The target is the Timeless N-terminal domain-containing protein from Strongyloidea.

Target sequence: MLSVSDKMEVIVQGTISALGYLEDGVYYQEPDCFETIRDLIRFLRTDSRNLLARKICGERNIIVNDLIPIIKSDNLKEKMFDITLRLLANLTQPAIVSLQGKQPEDRDEWQTFWLLEENLRRAKLAFADVRFFAVLKEKLEKYFLHTVSHSFLQLFIGHLHLHC

Starting minibinder: MTAIEKFKVKVDKAAEARDADALLEVAQQMLDYIQASPDTSELMQVKKDNIAEAHEEVQEAKEEGNVKWMIDLAQDQVEILNQGQ

A model of the two together, with the target as the first chain:
Amino acid sequence: MLSVSDKMEVIVQGTISALGYLEDGVYYQEPDCFETIRDLIRFLRTDSRNLLARKICGERNIIVNDLIPIIKSDNLKEKMFDITLRLLANLTQPAIVSLQGKQPEDRDEWQTFWLLEENLRRAKLAFADVRFFAVLKEKLEKYFLHTVSHSFLQLFIGHLHLHC
Amino acid sequence: MTAIEKFKVKVDKAAEARDADALLEVAQQMLDYIQASPDTSELMQVKKDNIAEAHEEVQEAKEEGNVKWMIDLAQDQVEILNQGQ
Repeated sequence: MLSVSDKMEVIVQGTISALGYLEDGVYYQEPDCFETIRDLIRFLRTDSRNLLARKICGERNIIVNDLIPIIKSDNLKEKMFDITLRLLANLTQPAIVSLQGKQPEDRDEWQTFWLLEENLRRAKLAFADVRFFAVLKEKLEKYFLHTVSHSFLQLFIGHLHLHC
Repeated sequence: MTAIEKFKVKVDKAAEARDADALLEVAQQMLDYIQASPDTSELMQVKKDNIAEAHEEVQEAKEEGNVKWMIDLAQDQVEILNQGQ
């Protein structure tokens, strides 16, 4: 019998597998990609699932394998762009925020902290490698996003610069 | 009873009744509550952002007629309010 934690791990792994796939430089979204990203944001913002979901997202490297390719897609709808940015913003928050402000005290807590920090560093390197913020600027201009969405994106960009 | 405990009671009542209007109303109340906080820390800002995002999702779920999803989202807001307690 699977524990509650093991059952959640299977659910999160299954959710990530339903995003889509990259083939020959083109990302093919599964039909439920939008709902999958919405589900992932839920896992990331609740205490009971936060760290497990971040661990699995990092192990699967979804920023590089899925989310950046989604953002770079030519046919990307504004709602998909917006929700994908929300997921990226959550995945790139500082490790101490993901730990609810609690400083690590024992070996397991420090291992979790360093795992989260390594995921953030890897994401920042990937963003630099593909000139991600230039891509974001082009998409924002294309979509004519509302001021609130622009303000959120500016906060996200500033957040990453402050923690680089 | 704390404000967060009162919100949980309201969510539980609205969920039991499957009352979409009540679910949206309490989701709005939770957003108003956290937005009123004078705390400027990064942790509080992430809380505010997560509550606001969940509230938008409650509105979208209501437009889709998905009461089950509205319940889940409002329960998420209560859990987010309890973070760092």

Every structure and outcome here is a model's prediction, and none has been measured.

Trial 1 makes E64M in binder helix 3, where the glutamate has no lasting contact with the target. The takeaway for E64M is that predicted binding improves, and this design becomes the incumbent. M64 makes no lasting contact either. Binder Q83 newly rests against target S48, but the contacts do not clearly explain the gain.

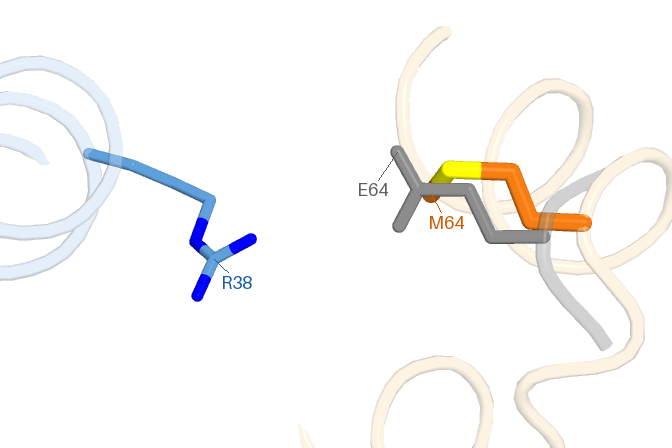
E64M is shown near target R38, with the old side chain gray, the new one orange and target residues blue. Only one of the repeated predictions is pictured each time, with dashes for its possible hydrogen bonds; the text counts only contacts that most of the models share.

Trial 2 makes V46D/E53R in helix 3, where V46 lies against target V97 and E53 against target R86. Once V46D/E53R is in the sequence, expected affinity is much lower. The binder can no longer be placed reliably. A carboxylate beside a hydrophobic valine and an arginine facing another arginine are both plausible liabilities, which this pair cannot separate.

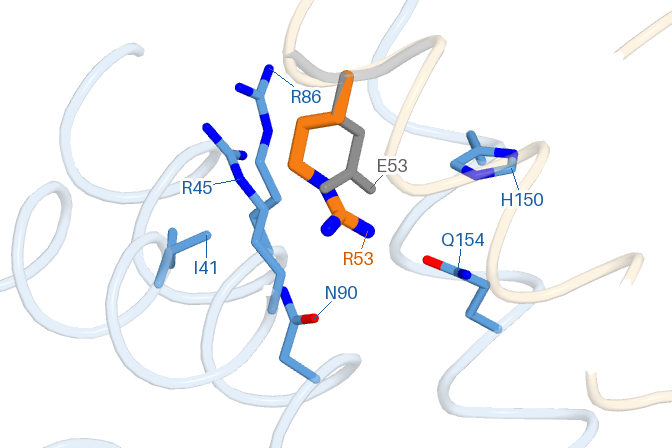
E53R is overlaid on the earlier pose, near target R45, R86 and N90.

Trial 3 makes E53H/E79F. E53 leans on target R86, and E79, in helix 4, on target T46. The binder with E53H/E79F is predicted to underperform the incumbent. Both new side chains keep those partners, and H53 adds a hydrogen bond to target R86. New contacts form elsewhere, but the salt bridges from binder E57 to target R86 and binder D76 to target R45 disappear, which may outweigh the gains.

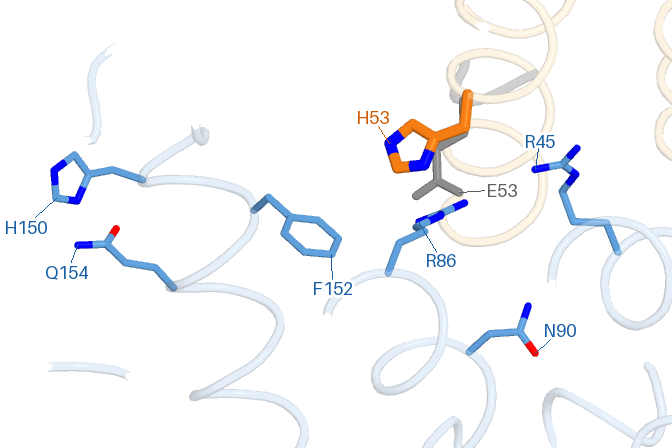
E53H is shown with target R45, R86 and N90.

Trial 4 makes E42D/L43F in helix 3. E42 sits against target P94 and V97, and L43 against target Q100. When E42D/L43F is modeled, the complex is greatly stabilized, and both changes carry forward. The shorter D42 only grazes target V97, while F43 stays on target Q100, which gains a hydrogen bond to the backbone of binder G84. A flat ring may support the glutamine's amide better than leucine does, though either change could be responsible.

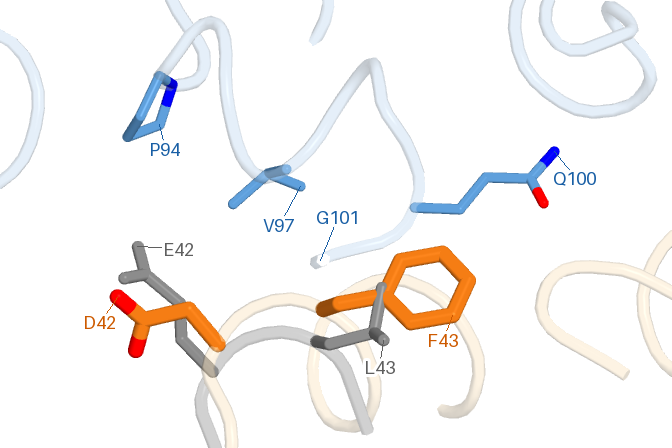
E42D/L43F is shown with target P94, V97, Q100 and G101.

Trial 5 makes W69K in helix 4, where the tryptophan lies against target R38 and R42. The takeaway for W69K is that predicted binding deteriorates sharply. No dependable bound arrangement emerges. Aromatic rings pair well with arginine's flat, charged end, so the change probably removes a useful surface while bringing like charges together.

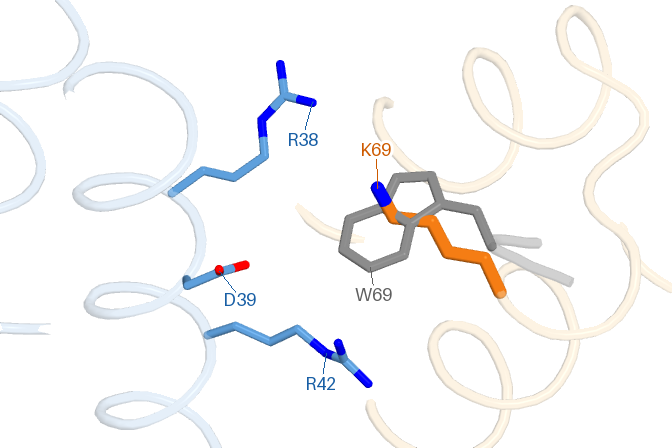
W69K is shown with target R38, D39 and R42.

Trial 6 makes Q83T in the loop after helix 4. Q83 hydrogen-bonds to the backbone of target R45 and touches target Q100. Once Q83T is in the sequence, computed affinity is far lower. The binder's placement becomes uncertain. Threonine is also polar, but it is short and branched, and probably cannot reach the backbone group that glutamine does.

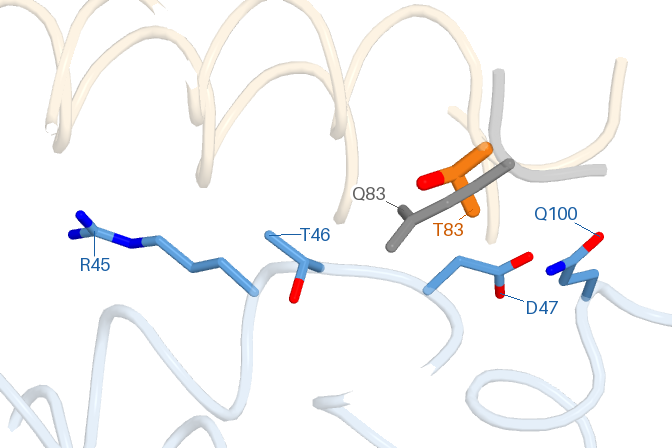
Q83T is shown with target R45, T46, D47 and Q100.

Trial 7 makes D72Y in helix 4, where the aspartate only brushes target R42. The binder with D72Y falls far behind the incumbent in predicted binding. It has no trustworthy pose, and so light a contact hardly explains the size of the loss. The aspartate may help offset the arginine's charge from a distance, or tyrosine may be too large for the space.

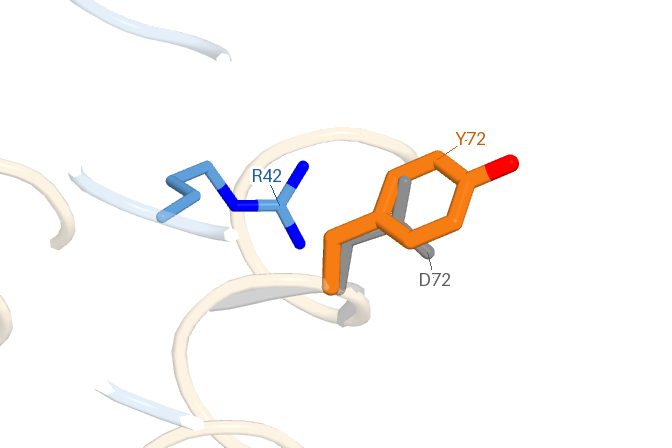
D72Y is overlaid on the earlier pose, beside target R42.

Trial 8 makes A54K/E56M in helix 3. In the incumbent, A54 just reaches target R45 and E56 has no persistent partner. When A54K/E56M is modeled, the complex is strongly destabilized. The pose is too uncertain for contacts to be read. Both changes make the binder more positive near the target's arginines, so poorer charge matching is a likely cause.

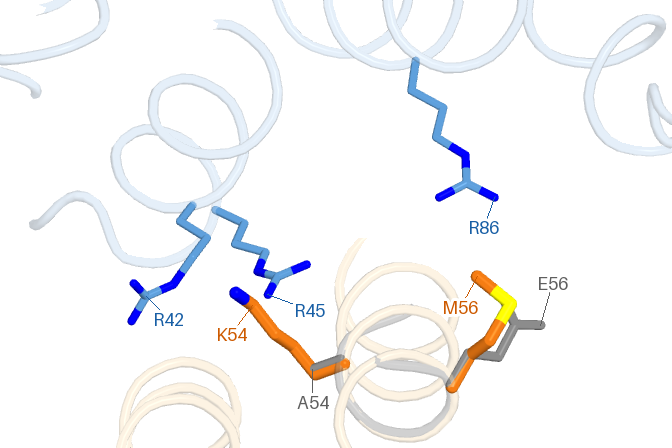
A54K/E56M is overlaid on the earlier pose, with target R42, R45 and R86.

Trial 9 makes F43N/A54V. F43 rests on target Q100, and A54 lightly touches target R45. The takeaway for F43N/A54V is that computed binding is much worse. N43 still meets target Q100, and V54 sits more fully against target R45. Salt bridges form elsewhere, but binder D76 loses its bridge to target R45, and binder G84 its hydrogen bond to target Q100. Removing the ring may loosen that end of the interface, although the valine could also contribute.

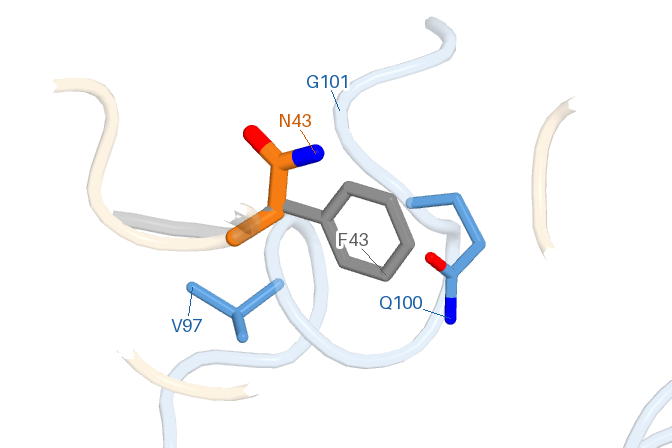
F43N is shown with target V97, Q100 and G101.

Trial 10 makes F43Y/N50H in helix 3, where F43 contacts target Q100 and N50 lies along target R45. Once F43Y/N50H is in the sequence, predicted affinity drops steeply. The model finds no convincing placement. The added hydroxyl may fit poorly against the target loop, or the larger histidine may crowd the arginine.

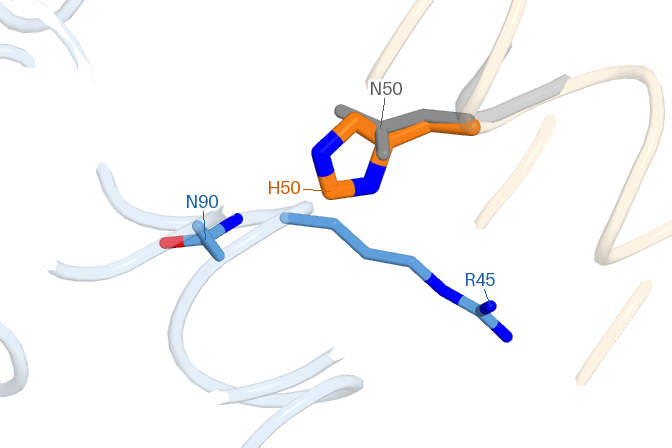
N50H is overlaid on the earlier pose, with target R45 and N90.

Trial 11 makes A54T/W69H. A54 skims target R45, while W69 covers target R38 and R42. The binder with A54T/W69H is predicted to underperform the incumbent by a wide margin. T54 hydrogen-bonds to target R45, which trades its salt bridge with binder D76 for one with binder E53. H69 only grazes target R38 and leaves target R42. The smaller ring probably offers the arginines too little surface, though the rearranged bridges may matter too.

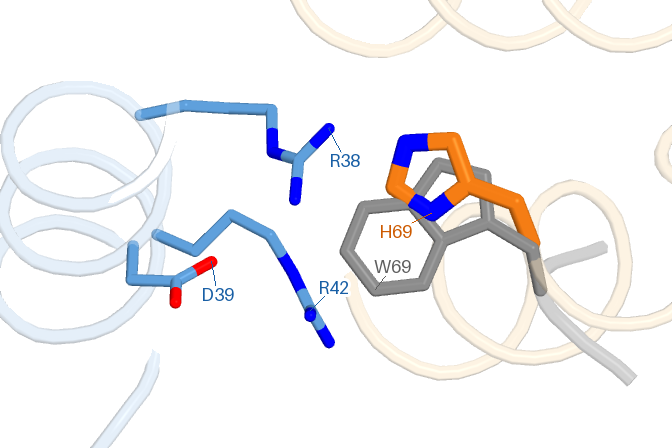
W69H is shown with target R38, D39 and R42.

Trial 12 makes V46W/E53F. V46 sits on target V97, and E53 now has only a glancing contact with target R45. When V46W/E53F is modeled, the complex is much less stable. Yet W46 reaches target R45, Q93 and V97, hydrogen-bonding to the glutamine, and F53 lies against target I41 and R86. These contacts do not explain the loss. Two large rings may be costly to fit among polar groups, or the acid at binder position 53 may be missed.

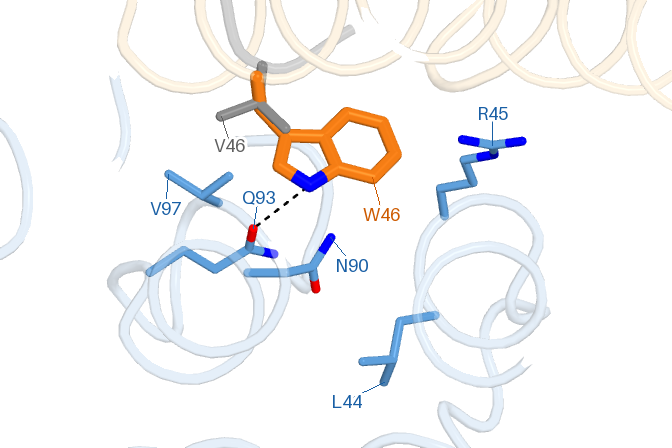
V46W is shown with target R45, Q93 and V97.

Trial 13 makes N50W/G84H. N50 lies against target R45, and G84, in the binder's terminal loop, hydrogen-bonds through its backbone to target Q100. The takeaway for N50W/G84H is that predicted binding weakens greatly. The bound position is left unresolved. Tryptophan may not fit beside the arginine, and replacing glycine may restrict the backbone shape that lets the loop reach its partner.

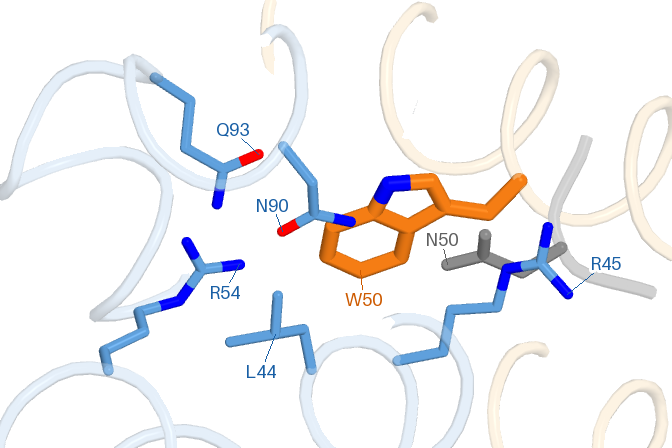
N50W is shown with target R45, N90 and Q93.

Trial 14 makes D49Q/E79I. D49, in helix 3, has no regular target contact, and E79 rests on target T46. Once D49Q/E79I is in the sequence, expected affinity is higher, and both changes join the incumbent. Q49 likewise finds no regular partner, and I79 stays on target T46. A compact hydrophobic side chain may suit threonine's methyl group better than glutamate does, but the contact partners are unchanged and neither change is tested alone.

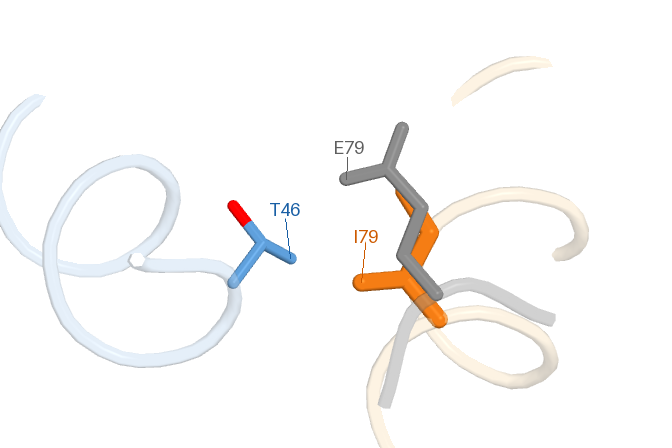
E79I is shown with target T46.

Trial 15 makes E57Q/W69Y. E57, in helix 3, forms salt bridges with target R45 and R86, and W69 lies against target R38 and R42. The binder with E57Q/W69Y roughly matches the incumbent in predicted binding and is not kept. Q57 gives up the bridges but hydrogen-bonds to target R45. Y69 retains the tryptophan's partners and adds a hydrogen bond to target R38. Tyrosine appears broad enough to stand in here, although a gain at one position could hide a loss at the other.

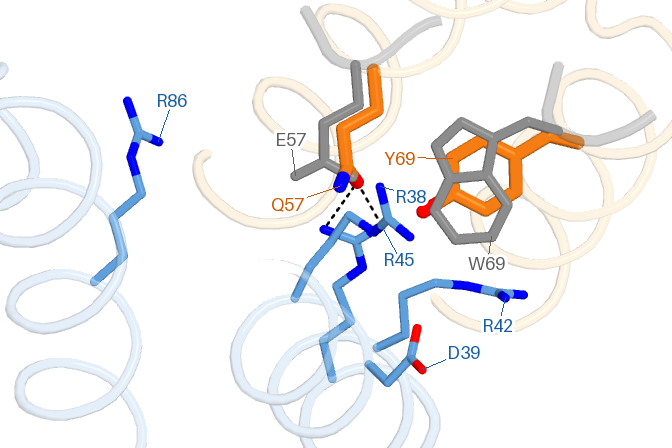
E57Q/W69Y is shown with target R38, R42, R45 and R86.

Trial 16 makes A54L/Q85L. A54 has a faint contact with target R45, as the binder's terminal Q85 does with target K102. When A54L/Q85L is modeled, the complex is about as stable as before, so the incumbent stays. L54 settles against target R45, and the L85 backbone hydrogen-bonds to target K102. Binder D76 loses its salt bridge to target R45, while binder E53 and D72 gain bridges to target R45 and R42, respectively. These shifts may cancel, and they suggest that position 54 has room for more than alanine.

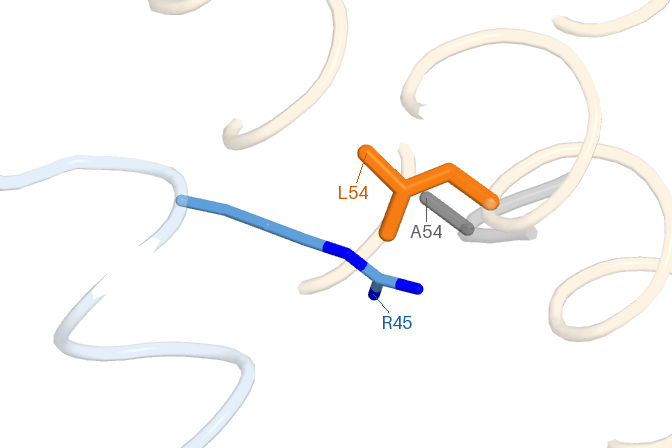
A54L is shown with target R45.

Trial 17 makes D42R/V46F. D42 brushes target V97, and V46 sits firmly against it. The takeaway for D42R/V46F is that predicted binding holds about steady, and the pair is not carried forward. Binder R42 only skims target P94, V97 and H159, while F46 spreads over target Q93, P94, V97 and L155. This largely nonpolar patch seems able to accept a phenyl ring, and position 42 may be too peripheral for its charge to matter much.

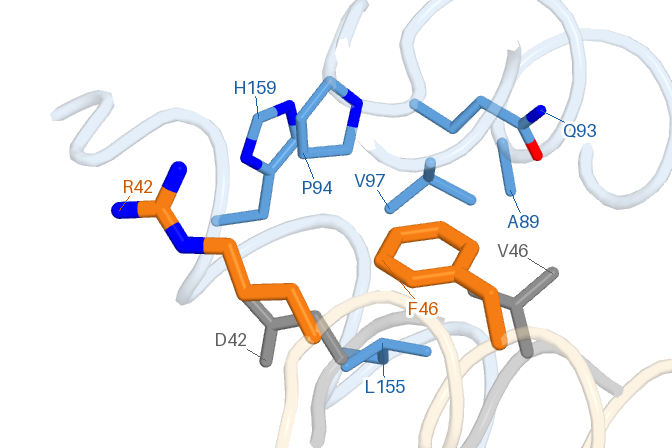
D42R/V46F is shown with target Q93, P94, V97, L155 and H159.

Trial 18 makes D76E/Q83W. D76, in helix 4, bridges to target R42 and R45 and touches target T46. Q83 hydrogen-bonds to the backbone of target R45 and leans on target Q100. Once D76E/Q83W is in the sequence, computed affinity is much lower. E76 keeps both bridges but leaves target T46, and W83 lies against target R45 and Q100 without the hydrogen bond. Binder N50 also loses contact with target R45, though binder E53 and D72 gain salt bridges. The missing backbone bond is a likely cause, consistent with Q83T, but the longer acid may share the blame.

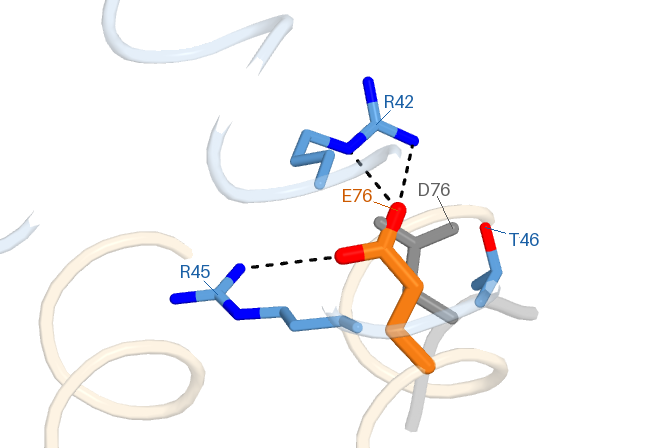
D76E is shown with target R42, R45 and T46.

The best design comes from trial 14. It carries E42D/L43F/D49Q/E64M/E79I, has a confidently modeled interface and is predicted to bind far better than the start.

Final sequence: MTAIEKFKVKVDKAAEARDADALLEVAQQMLDYIQASPDTSDFMQVKKQNIAEAHEEVQEAKEMGNVKWMIDLAQDQVIILNQGQ

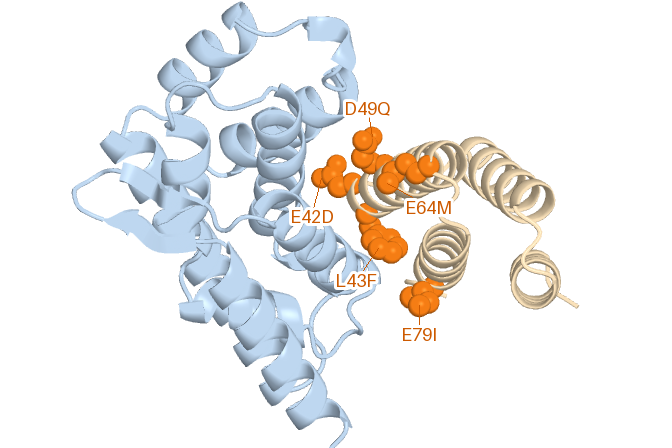
The whole final complex is shown with the target pale blue, the binder pale orange and the side chains that differ from the start as orange spheres.

The predictions favor a binder that meets target R38, R42, R45 and R86 with acids and a broad aromatic ring. On helix 3, binder E53, E56 and E57 gather around target R86, and binder N50 and E57 meet target R45. On helix 4, binder D76 bridges target R42 and R45, with binder I80 against the latter. Binder position 69 favors tryptophan over target R38 and R42, and tyrosine is tolerated alongside E57Q.

Around that charged center, the predictions favor hydrophobic side chains: binder F43 on target Q100 and G101, binder V46 on target V97 (phenylalanine is tolerated alongside D42R), and binder I79 on target T46. In the binder's loop, they favor glutamine at 83 to reach the backbone of target R45, and glycine at 84, whose backbone bonds to target Q100. Binder M64 also helps, without a lasting contact.

The clearest changes to avoid are W69K, D72Y and Q83T, each of which sharply weakens predicted binding alone. With less certainty, because they come in pairs, the predictions also disfavor asparagine or tyrosine at binder position 43, aspartate or tryptophan at 46, rings at 50, replacing the acid at 53, histidine at 69, tryptophan at 83, and added positive charge facing the target's arginines.